Side-chain preferences of a nanobody against the NlpE protein of Sphingomonas

The nanobody covered a patch of β-strands and adjoining loops on the Sphingomonas copper resistance protein NlpE, where small and nonpolar residues lay among charged side chains. All structures and binding outcomes described here came from computation, and none were measured.

Target sequence: MIRPGLMLAALLMAPAPAMAEPQGLPGHYYLSGMTEVGSELLLRGDGRYRWMLAYGALDLAVEGSWTRSGDMLTLVADPGTLAEDGMESIFARMVLRIEHDGALVPTENLRGAYRKAP

Starting nanobody: QVQLVESGGGLVQAGGSLRLSCAASGSISSIFKMGWYRQAPGKERELVAAIYFGGSVKYYADSVKGRFTISRDNAKNTVYLQMNSLKPEDTAVYYCAATVFLNTEPYWGQGTQVTVSS

Numbering is sequential along each chain rather than by an antibody scheme, and every substitution refers to the binder. In the starting model, binder Phe32 (CDR1) lay across target residues Gly38 to Glu40 and Met52 to Ala54, while binder Lys33 formed a salt bridge with target Asp59. Binder Tyr52 and Tyr59 (CDR2) met the loops carrying target Glu36 and Gly56. In CDR3, binder Phe101 rested against target His28, Glu40, Leu42, Arg50 and Met52. Each variant was built on, and compared with, the best design so far.

(1) Phe32→Tyr, Tyr52→Gln, Phe101→Ser and Leu102→Ile, spread over all three CDRs, were together predicted to bind far worse than the starting design, which was kept. No reliable placement on the target emerged. The rings of binder Tyr52 and Phe101 had covered broad areas that smaller polar side chains would struggle to fill, but the loss could not be assigned to any one substitution.

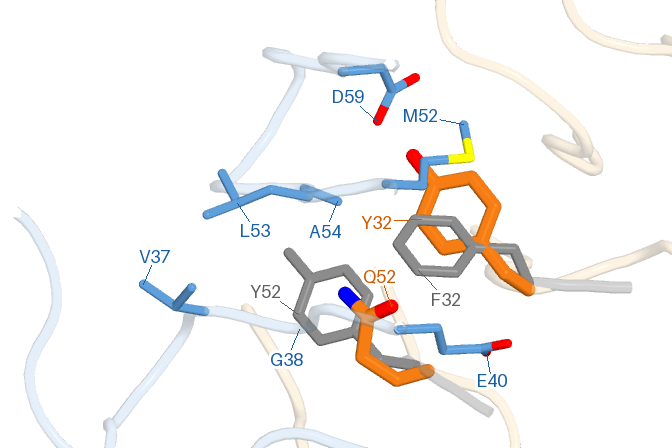
Phe32→Tyr and Tyr52→Gln laid onto the earlier pose near target Val37, Glu40, Met52 and Ala54, with old side chains in gray, new ones in orange and target residues in blue. The close-ups each come from a single predicted structure, whose polar contacts are dashed; only those that persist from model to model count as bonds in the text.

(2) Gly55→Thr in CDR2 scored above the starting design and was carried forward. The glycine had made no consistent contact, and the threonine only grazed target Tyr30 and Leu31. Nearby, binder Tyr52 gained side-chain contact with target Glu36, and binder Tyr59 with target Tyr55. A β-branched residue restricts the backbone far more than glycine does, so the benefit may have come from settling the loop that presents these tyrosines.

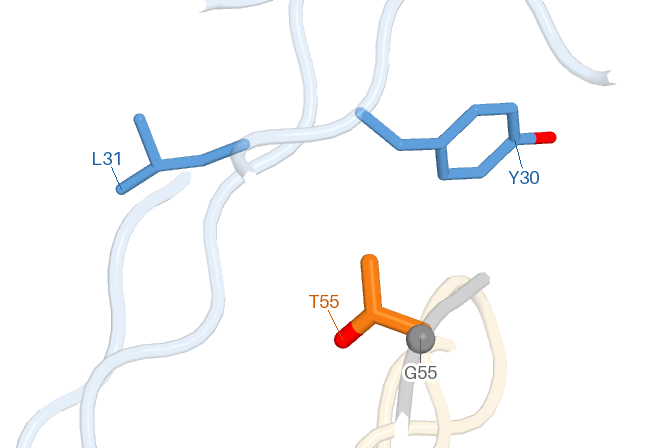
Gly55→Thr beside target Tyr30 and Leu31.

(3) Tyr52→Val and Tyr59→Ala in CDR2, with Val100→Asp and Phe101→Leu in CDR3, gave a large predicted loss and were discarded. The binding geometry could not be modelled with confidence. Three aromatic rings left the interface at once, along with the hydrogen bonds from binder Tyr52 to the target backbone, and a charge replaced a valine at the edge of target Met52. Any of these changes could have contributed.

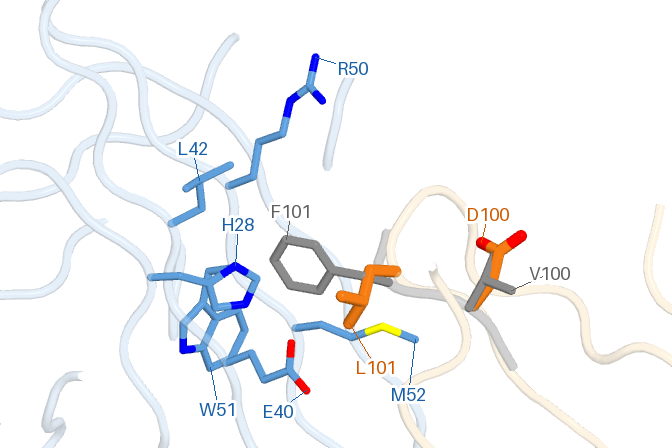
Val100→Asp and Phe101→Leu laid onto the earlier pose, near target His28, Glu40, Leu42, Arg50 and Met52.

(4) Thr104→Ser in CDR3 was predicted to weaken binding, so threonine stayed. The threonine had rested against target Asp59, whereas serine, a methyl group smaller, only brushed target Arg50 and Met52. The backbone of binder Phe101 gained a hydrogen bond to target Arg50, but binder Leu102 lost its contact with that arginine, as did binder Tyr59 with target Tyr55. In this background, the new bond apparently did not make up for the lost packing.

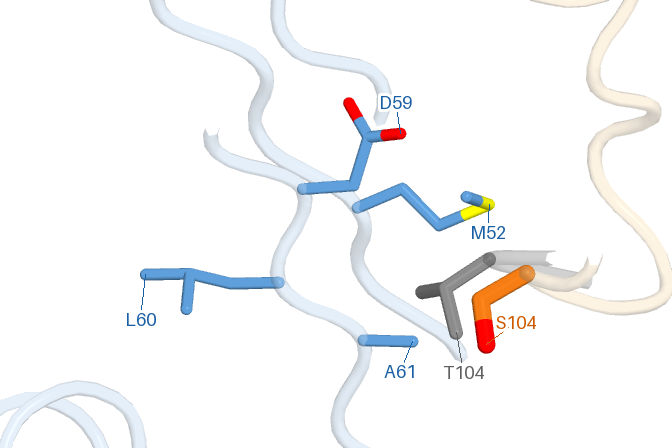
Thr104→Ser near target Met52, Asp59, Leu60 and Ala61.

(5) Tyr59→Gln in CDR2 with Thr99→Leu in CDR3 scored far below the best design so far and was dropped. The binder adopted a different pose. Its Tyr59 had lain against target Glu36, Tyr55 and Gly56, but the glutamine ended up loosely beside target Pro79 and Gly80. The leucine met target Arg50, whereas the threonine had skimmed Met52 and Asp59. Losing the tyrosine ring may have released the original pose, although the pair could not show this alone.

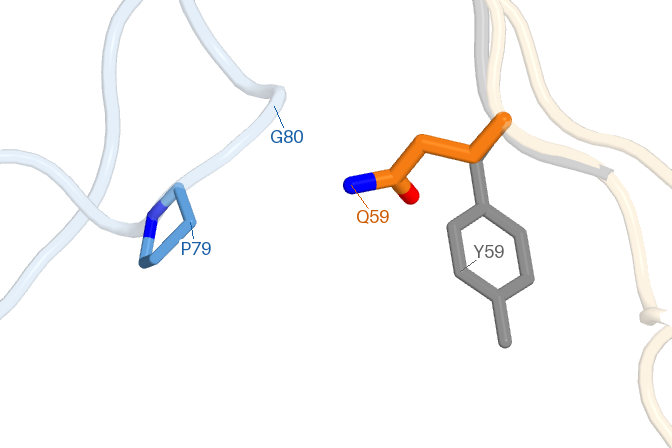
Tyr59→Gln near target Pro79 and Gly80, with the old binder laid onto the new pose.

(6) Phe53→Ile in CDR2 with Pro106→Tyr in CDR3 was predicted to bind better, and both were carried forward. Neither residue at binder position 53 made lasting contact with the target. Proline at 106 had made none either, but the tyrosine lay against target Asp59 and hydrogen-bonded to it. A phenolic hydroxyl is a good donor for a carboxylate, making Tyr106 the likelier source of the gain, though it was not tested separately.

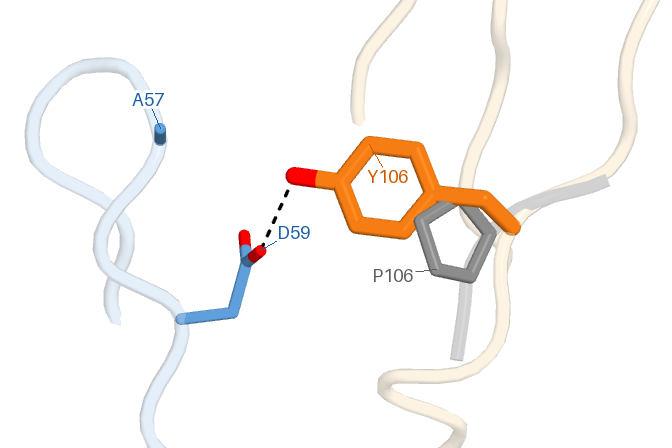
Pro106→Tyr beside target Ala57 and Asp59.

(7) Tyr52→Trp in CDR2, combined with Leu102→Thr, Thr104→Asp and Tyr106→Ser in CDR3, was predicted to bind far worse and was not kept. The prediction did not settle on a credible complex. Tryptophan lacks the hydroxyl that suited binder Tyr52 to the backbone of target Glu36, Ala54 and Gly56. The set also shortened the side chains meeting target Arg50, Trp51 and Asp59, and put a negative charge where it might repel Asp59. These effects could not be separated.

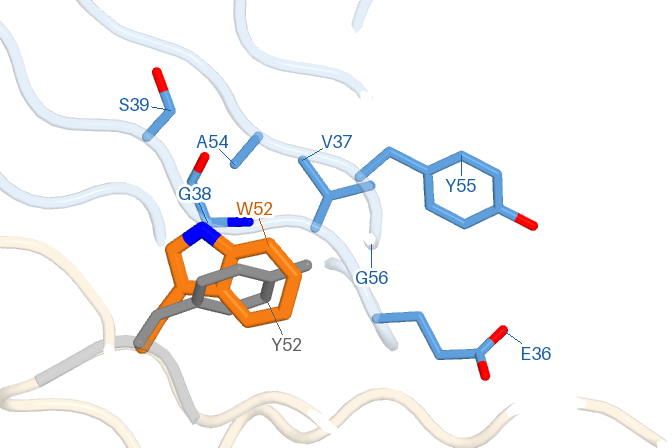
Tyr52→Trp laid onto the earlier pose, among target Glu36, Val37, Gly38, Ala54 and Gly56.

(8) Lys58→Thr in CDR2 left predicted binding about the same and was not adopted. Both side chains were only marginally in contact with target Glu36. The lysine had formed no salt bridge there, which probably explains why its charge was dispensable.

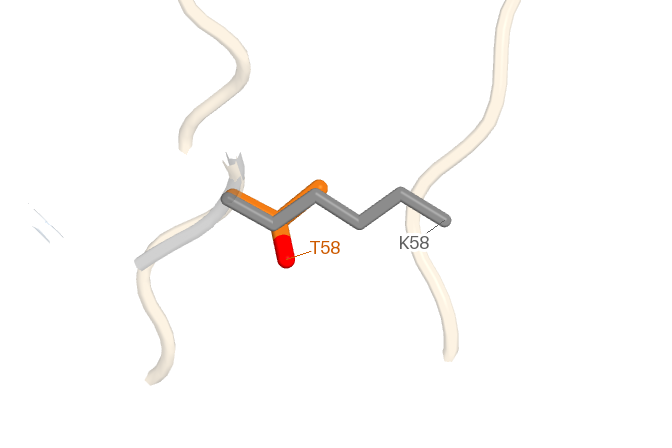
Lys58→Thr, with no target residue close enough to be drawn.

(9) Thr104→Ser, now in a CDR3 containing Tyr106, scored about level with the best design so far, which was retained. The serine gave up contact with target Asp59 and hydrogen-bonded to target Arg50, as did the backbones of binder Phe101 and Leu102. Packing was lost between binder Leu102 and target Arg50, and between binder Lys33 and target Ala54. The contrast with variant 4 suggested that the threonine mattered less once Tyr106 also covered Asp59, or that the added hydrogen bonds compensated.

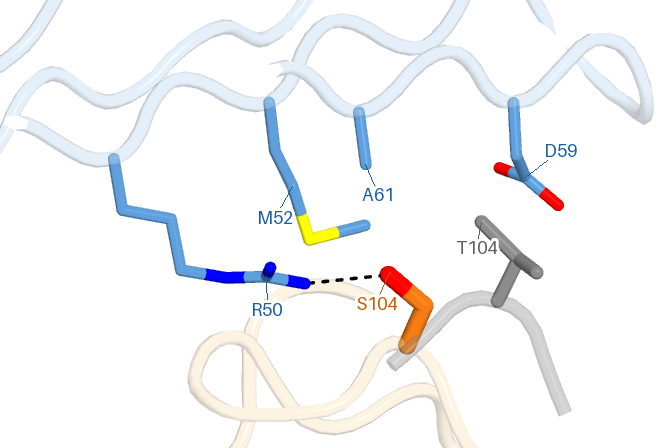
Thr104→Ser near target Arg50, Met52, Asp59 and Ala61.

(10) Tyr59→Thr in CDR2 produced a large predicted loss on its own, and tyrosine was kept. Threonine still touched target Glu36 but no longer reached Tyr55 or Gly56. Binder Lys33 also lost its packing with target Ala54, and binder Tyr52 with target Glu36. The long, flat ring thus appeared to bridge the two target loops and support neighbouring contacts, consistent with the losses in variants 3 and 5.

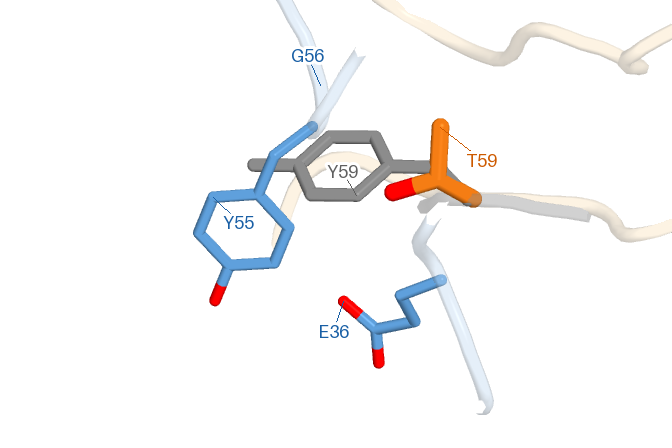
Tyr59→Thr beside target Glu36, Tyr55 and Gly56.

(11) Phe32→Met in CDR1 scored below the best design so far and was set aside. Methionine retained target Ser39, Glu40, Met52 and Leu53 but missed Gly38 and Ala54, while binder Leu102 traded packing against target Arg50 for a backbone hydrogen bond. Glycine and alanine leave a shallow floor on a sheet, which a flat ring probably covered better than a flexible chain.

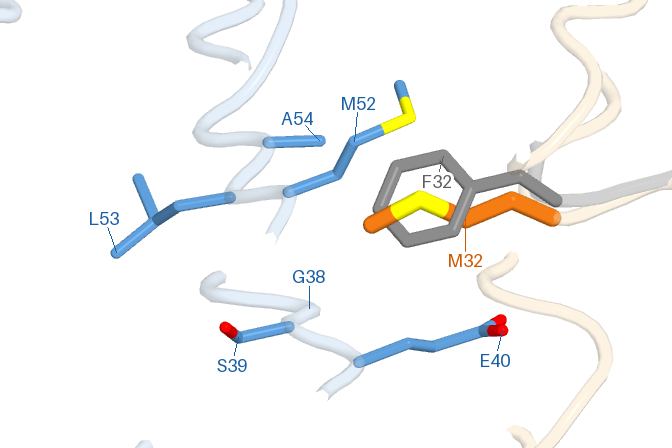
Phe32→Met over target Gly38 to Glu40 and Met52 to Ala54.

(12) Phe32→Met (CDR1), Gly54→Phe (CDR2), and Phe101→Asp and Tyr106→His (CDR3) were jointly predicted to weaken binding greatly, and none was kept. The new Phe54 met target Tyr30, and Asp101 formed a salt bridge with target Arg50 in place of the ring's broad contact. However, Met32 held only target Glu40 and Met52, His106 hardly reached target Asp59, and binder Tyr52 lost its hydrogen bonds to target Glu36 and Gly56. The new contacts apparently fell well short of replacing the old.

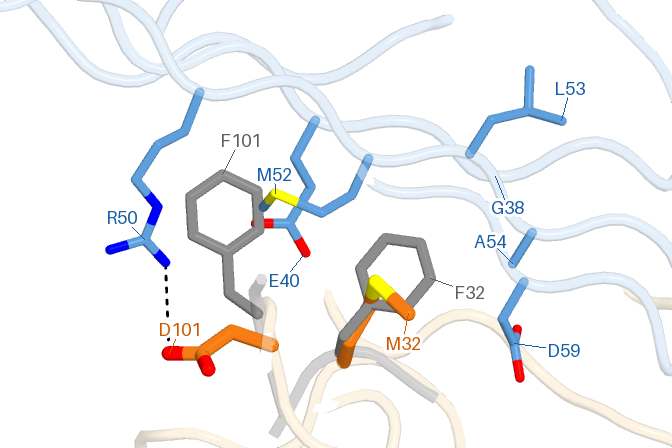
Phe32→Met and Phe101→Asp near target Glu40, Arg50, Met52 and Ala54.

(13) With Phe32→Leu alone, the binder was predicted to bind far worse, so phenylalanine remained in CDR1. Leucine contacted only target Glu40 and Met52, less of the sheet than methionine had covered in variant 11. Binder Tyr52 also lost packing with target Glu36, and binder Phe101 with target His28. Hydrophobicity alone therefore seemed insufficient at position 32, where the predictions followed how much of the sheet was covered.

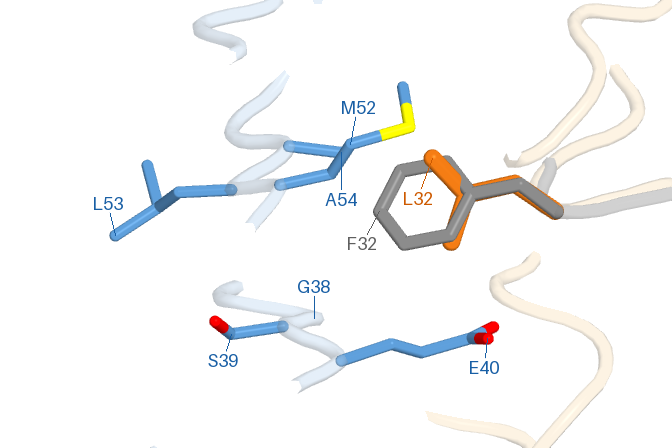
Phe32→Leu over target Gly38 to Glu40 and Met52 to Ala54.

(14) Asn103→Thr with Thr104→Ser in CDR3 made no clear difference to predicted binding and was not carried forward. Binder position 103 stayed peripheral, shifting from a glancing contact with target Met52 to one with Arg50. Ser104 and the neighbouring backbone again hydrogen-bonded to target Arg50, with the same packing losses as in variant 9. Binder Val57 newly touched target Thr35, without evident benefit.

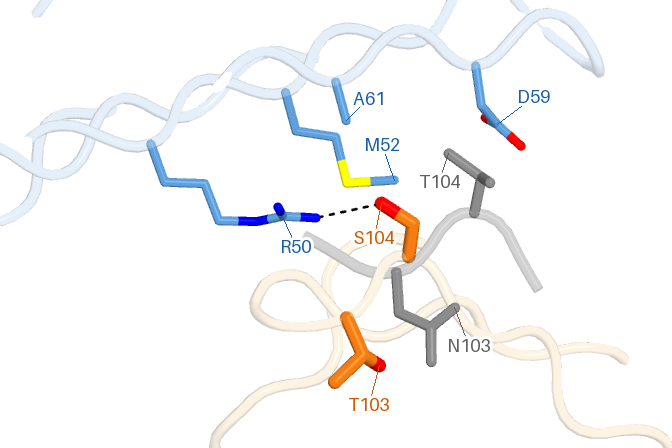
Asn103→Thr and Thr104→Ser near target Arg50, Met52 and Asp59.

(15) Thr104→Trp in CDR3 gave a predicted loss and was rejected. The indole kept contact with target Asp59 and added Met52 and Ala61, and the backbone of binder Leu102 bonded to target Arg50. Binder Lys33 lost contact with target Ala54, but that had also happened in the neutral variants 9 and 14. The contacts therefore did not explain the result, although the bulky ring may have strained the loop.

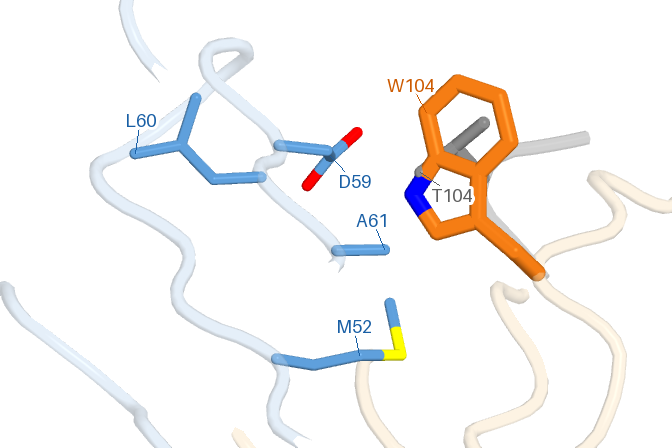
Thr104→Trp against target Met52, Asp59, Leu60 and Ala61.

(16) Tyr59→Lys in CDR2 with Tyr106→Arg in CDR3 scored far below the best design so far, and both tyrosines stayed. No dependable pose was found. The replacements put positive charges where the rings had met target Glu36 and Asp59, but charge complementarity apparently could not stand in for ring packing. Given variant 10, the loss of binder Tyr59 might have been enough by itself.

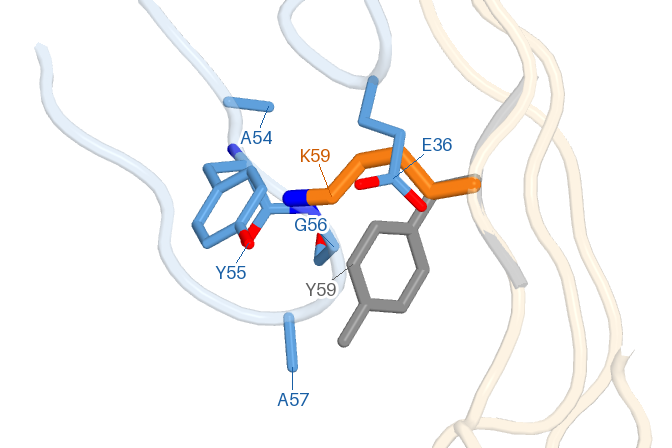
Tyr59→Lys laid onto the earlier pose, near target Glu36, Tyr55 and Gly56.

(17) Phe32→Tyr in CDR1 with Gly54→Ser in CDR2 was predicted to bind far worse and was discarded. Tyr32 hydrogen-bonded to target Asp59 but kept only Met52 from the phenylalanine's footprint. Ser54 pressed against target Tyr30, which the glycine had merely skirted, and binder Tyr52 lost its hydrogen bonds to target Glu36 and Gly56, as in variant 12. Both variants altered positions 32 and 54, so either a displaced residue 32 or a crowded CDR2 could have been responsible.

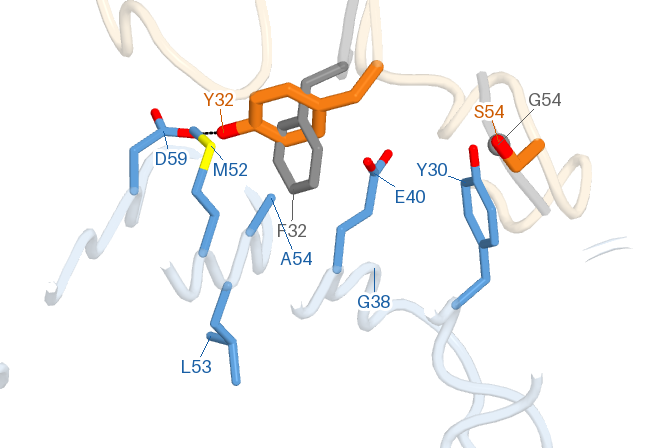
Phe32→Tyr and Gly54→Ser near target Tyr30, Glu40, Met52 and Asp59.

(18) Met34→Val (CDR1), Lys58→Thr (CDR2), and Thr99→Leu and Thr104→Gly (CDR3) were together predicted to strengthen binding, and all were carried forward. Binder position 34 remained out of steady contact, and Lys58→Thr had been neutral alone. Leu99 rested against target Met52 and Asp59, where threonine had only grazed Met52, while Gly104 gave up Asp59. The backbone of binder Phe101 bonded to target Arg50, binder Leu102 loosened from that arginine, and binder Val57 reached target Thr35. Leucine may have filled space that the glycine helped to free, but neither was tested alone. Its presence here also pointed to Tyr59→Gln as the likelier cause of the loss in variant 5.

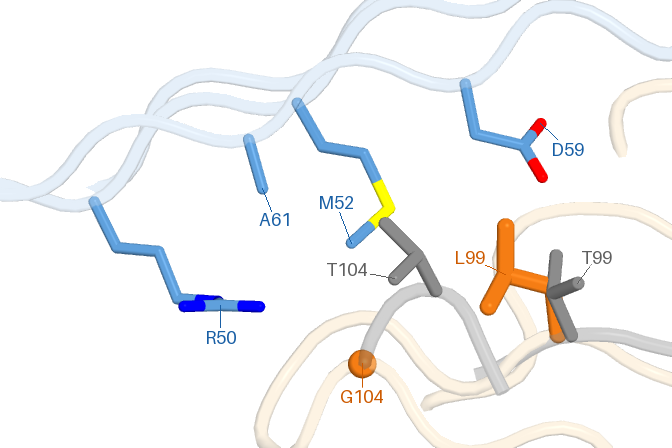
Thr99→Leu and Thr104→Gly near target Arg50, Met52, Asp59 and Ala61.

(19) Leu102→Phe in CDR3 scored about the same as the best design so far and was not adopted. The leucine had lightly touched target Leu42 and Arg50, whereas the ring lay against His28 and Leu42. Binder Phe101 already contacted both, so further coverage of this edge may have offered little.

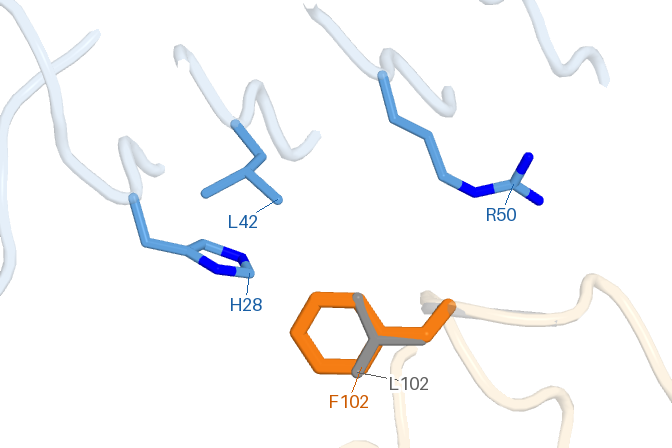
Leu102→Phe beside target His28, Leu42 and Arg50.

The best design overall was variant 18, which scored far above the start and had a confidently predicted interface. It carried Met34→Val, Phe53→Ile, Gly55→Thr, Lys58→Thr, Thr99→Leu, Thr104→Gly and Pro106→Tyr.

Final nanobody: QVQLVESGGGLVQAGGSLRLSCAASGSISSIFKVGWYRQAPGKERELVAAIYIGTSVTYYADSVKGRFTISRDNAKNTVYLQMNSLKPEDTAVYYCAALVFLNGEYYWGQGTQVTVSS

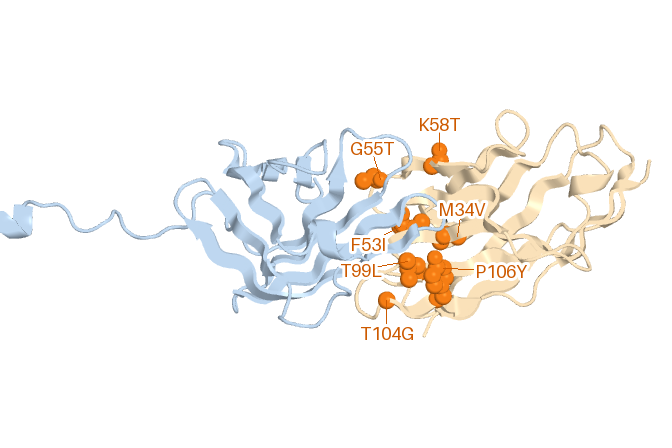
The final complex, with the target in pale blue, the binder in pale orange and the side chains that differ from the start as orange spheres.

Overall, the predictions favored flat aromatic side chains on this surface. The evidence was most direct for binder Phe32, across the target strands at Gly38 and Ala54, and for binder Tyr59, spanning target Glu36, Tyr55 and Gly56. Binder Tyr52, with its hydrogen bonds to the target backbone, and binder Phe101, between target His28 and Met52, were replaced only in combinations, all of which scored far lower. The charge pairs of binder Lys33 with target Asp59 and binder Lys65 with target Glu36 persisted but were not tested.

Predicted gains came with threonine at binder position 55 and, within combinations, with a hydrogen-bonding tyrosine at 106 and a leucine at 99 paired with glycine at 104, around target Asp59 and Met52. Binder positions 58, 102 and 103 tolerated the substitutions tried in otherwise neutral variants. The predictions argued against non-aromatic replacements at binder positions 32 and 59, tryptophan at 104 and, less certainly, enlarging Gly54 or trading interface rings for charged side chains.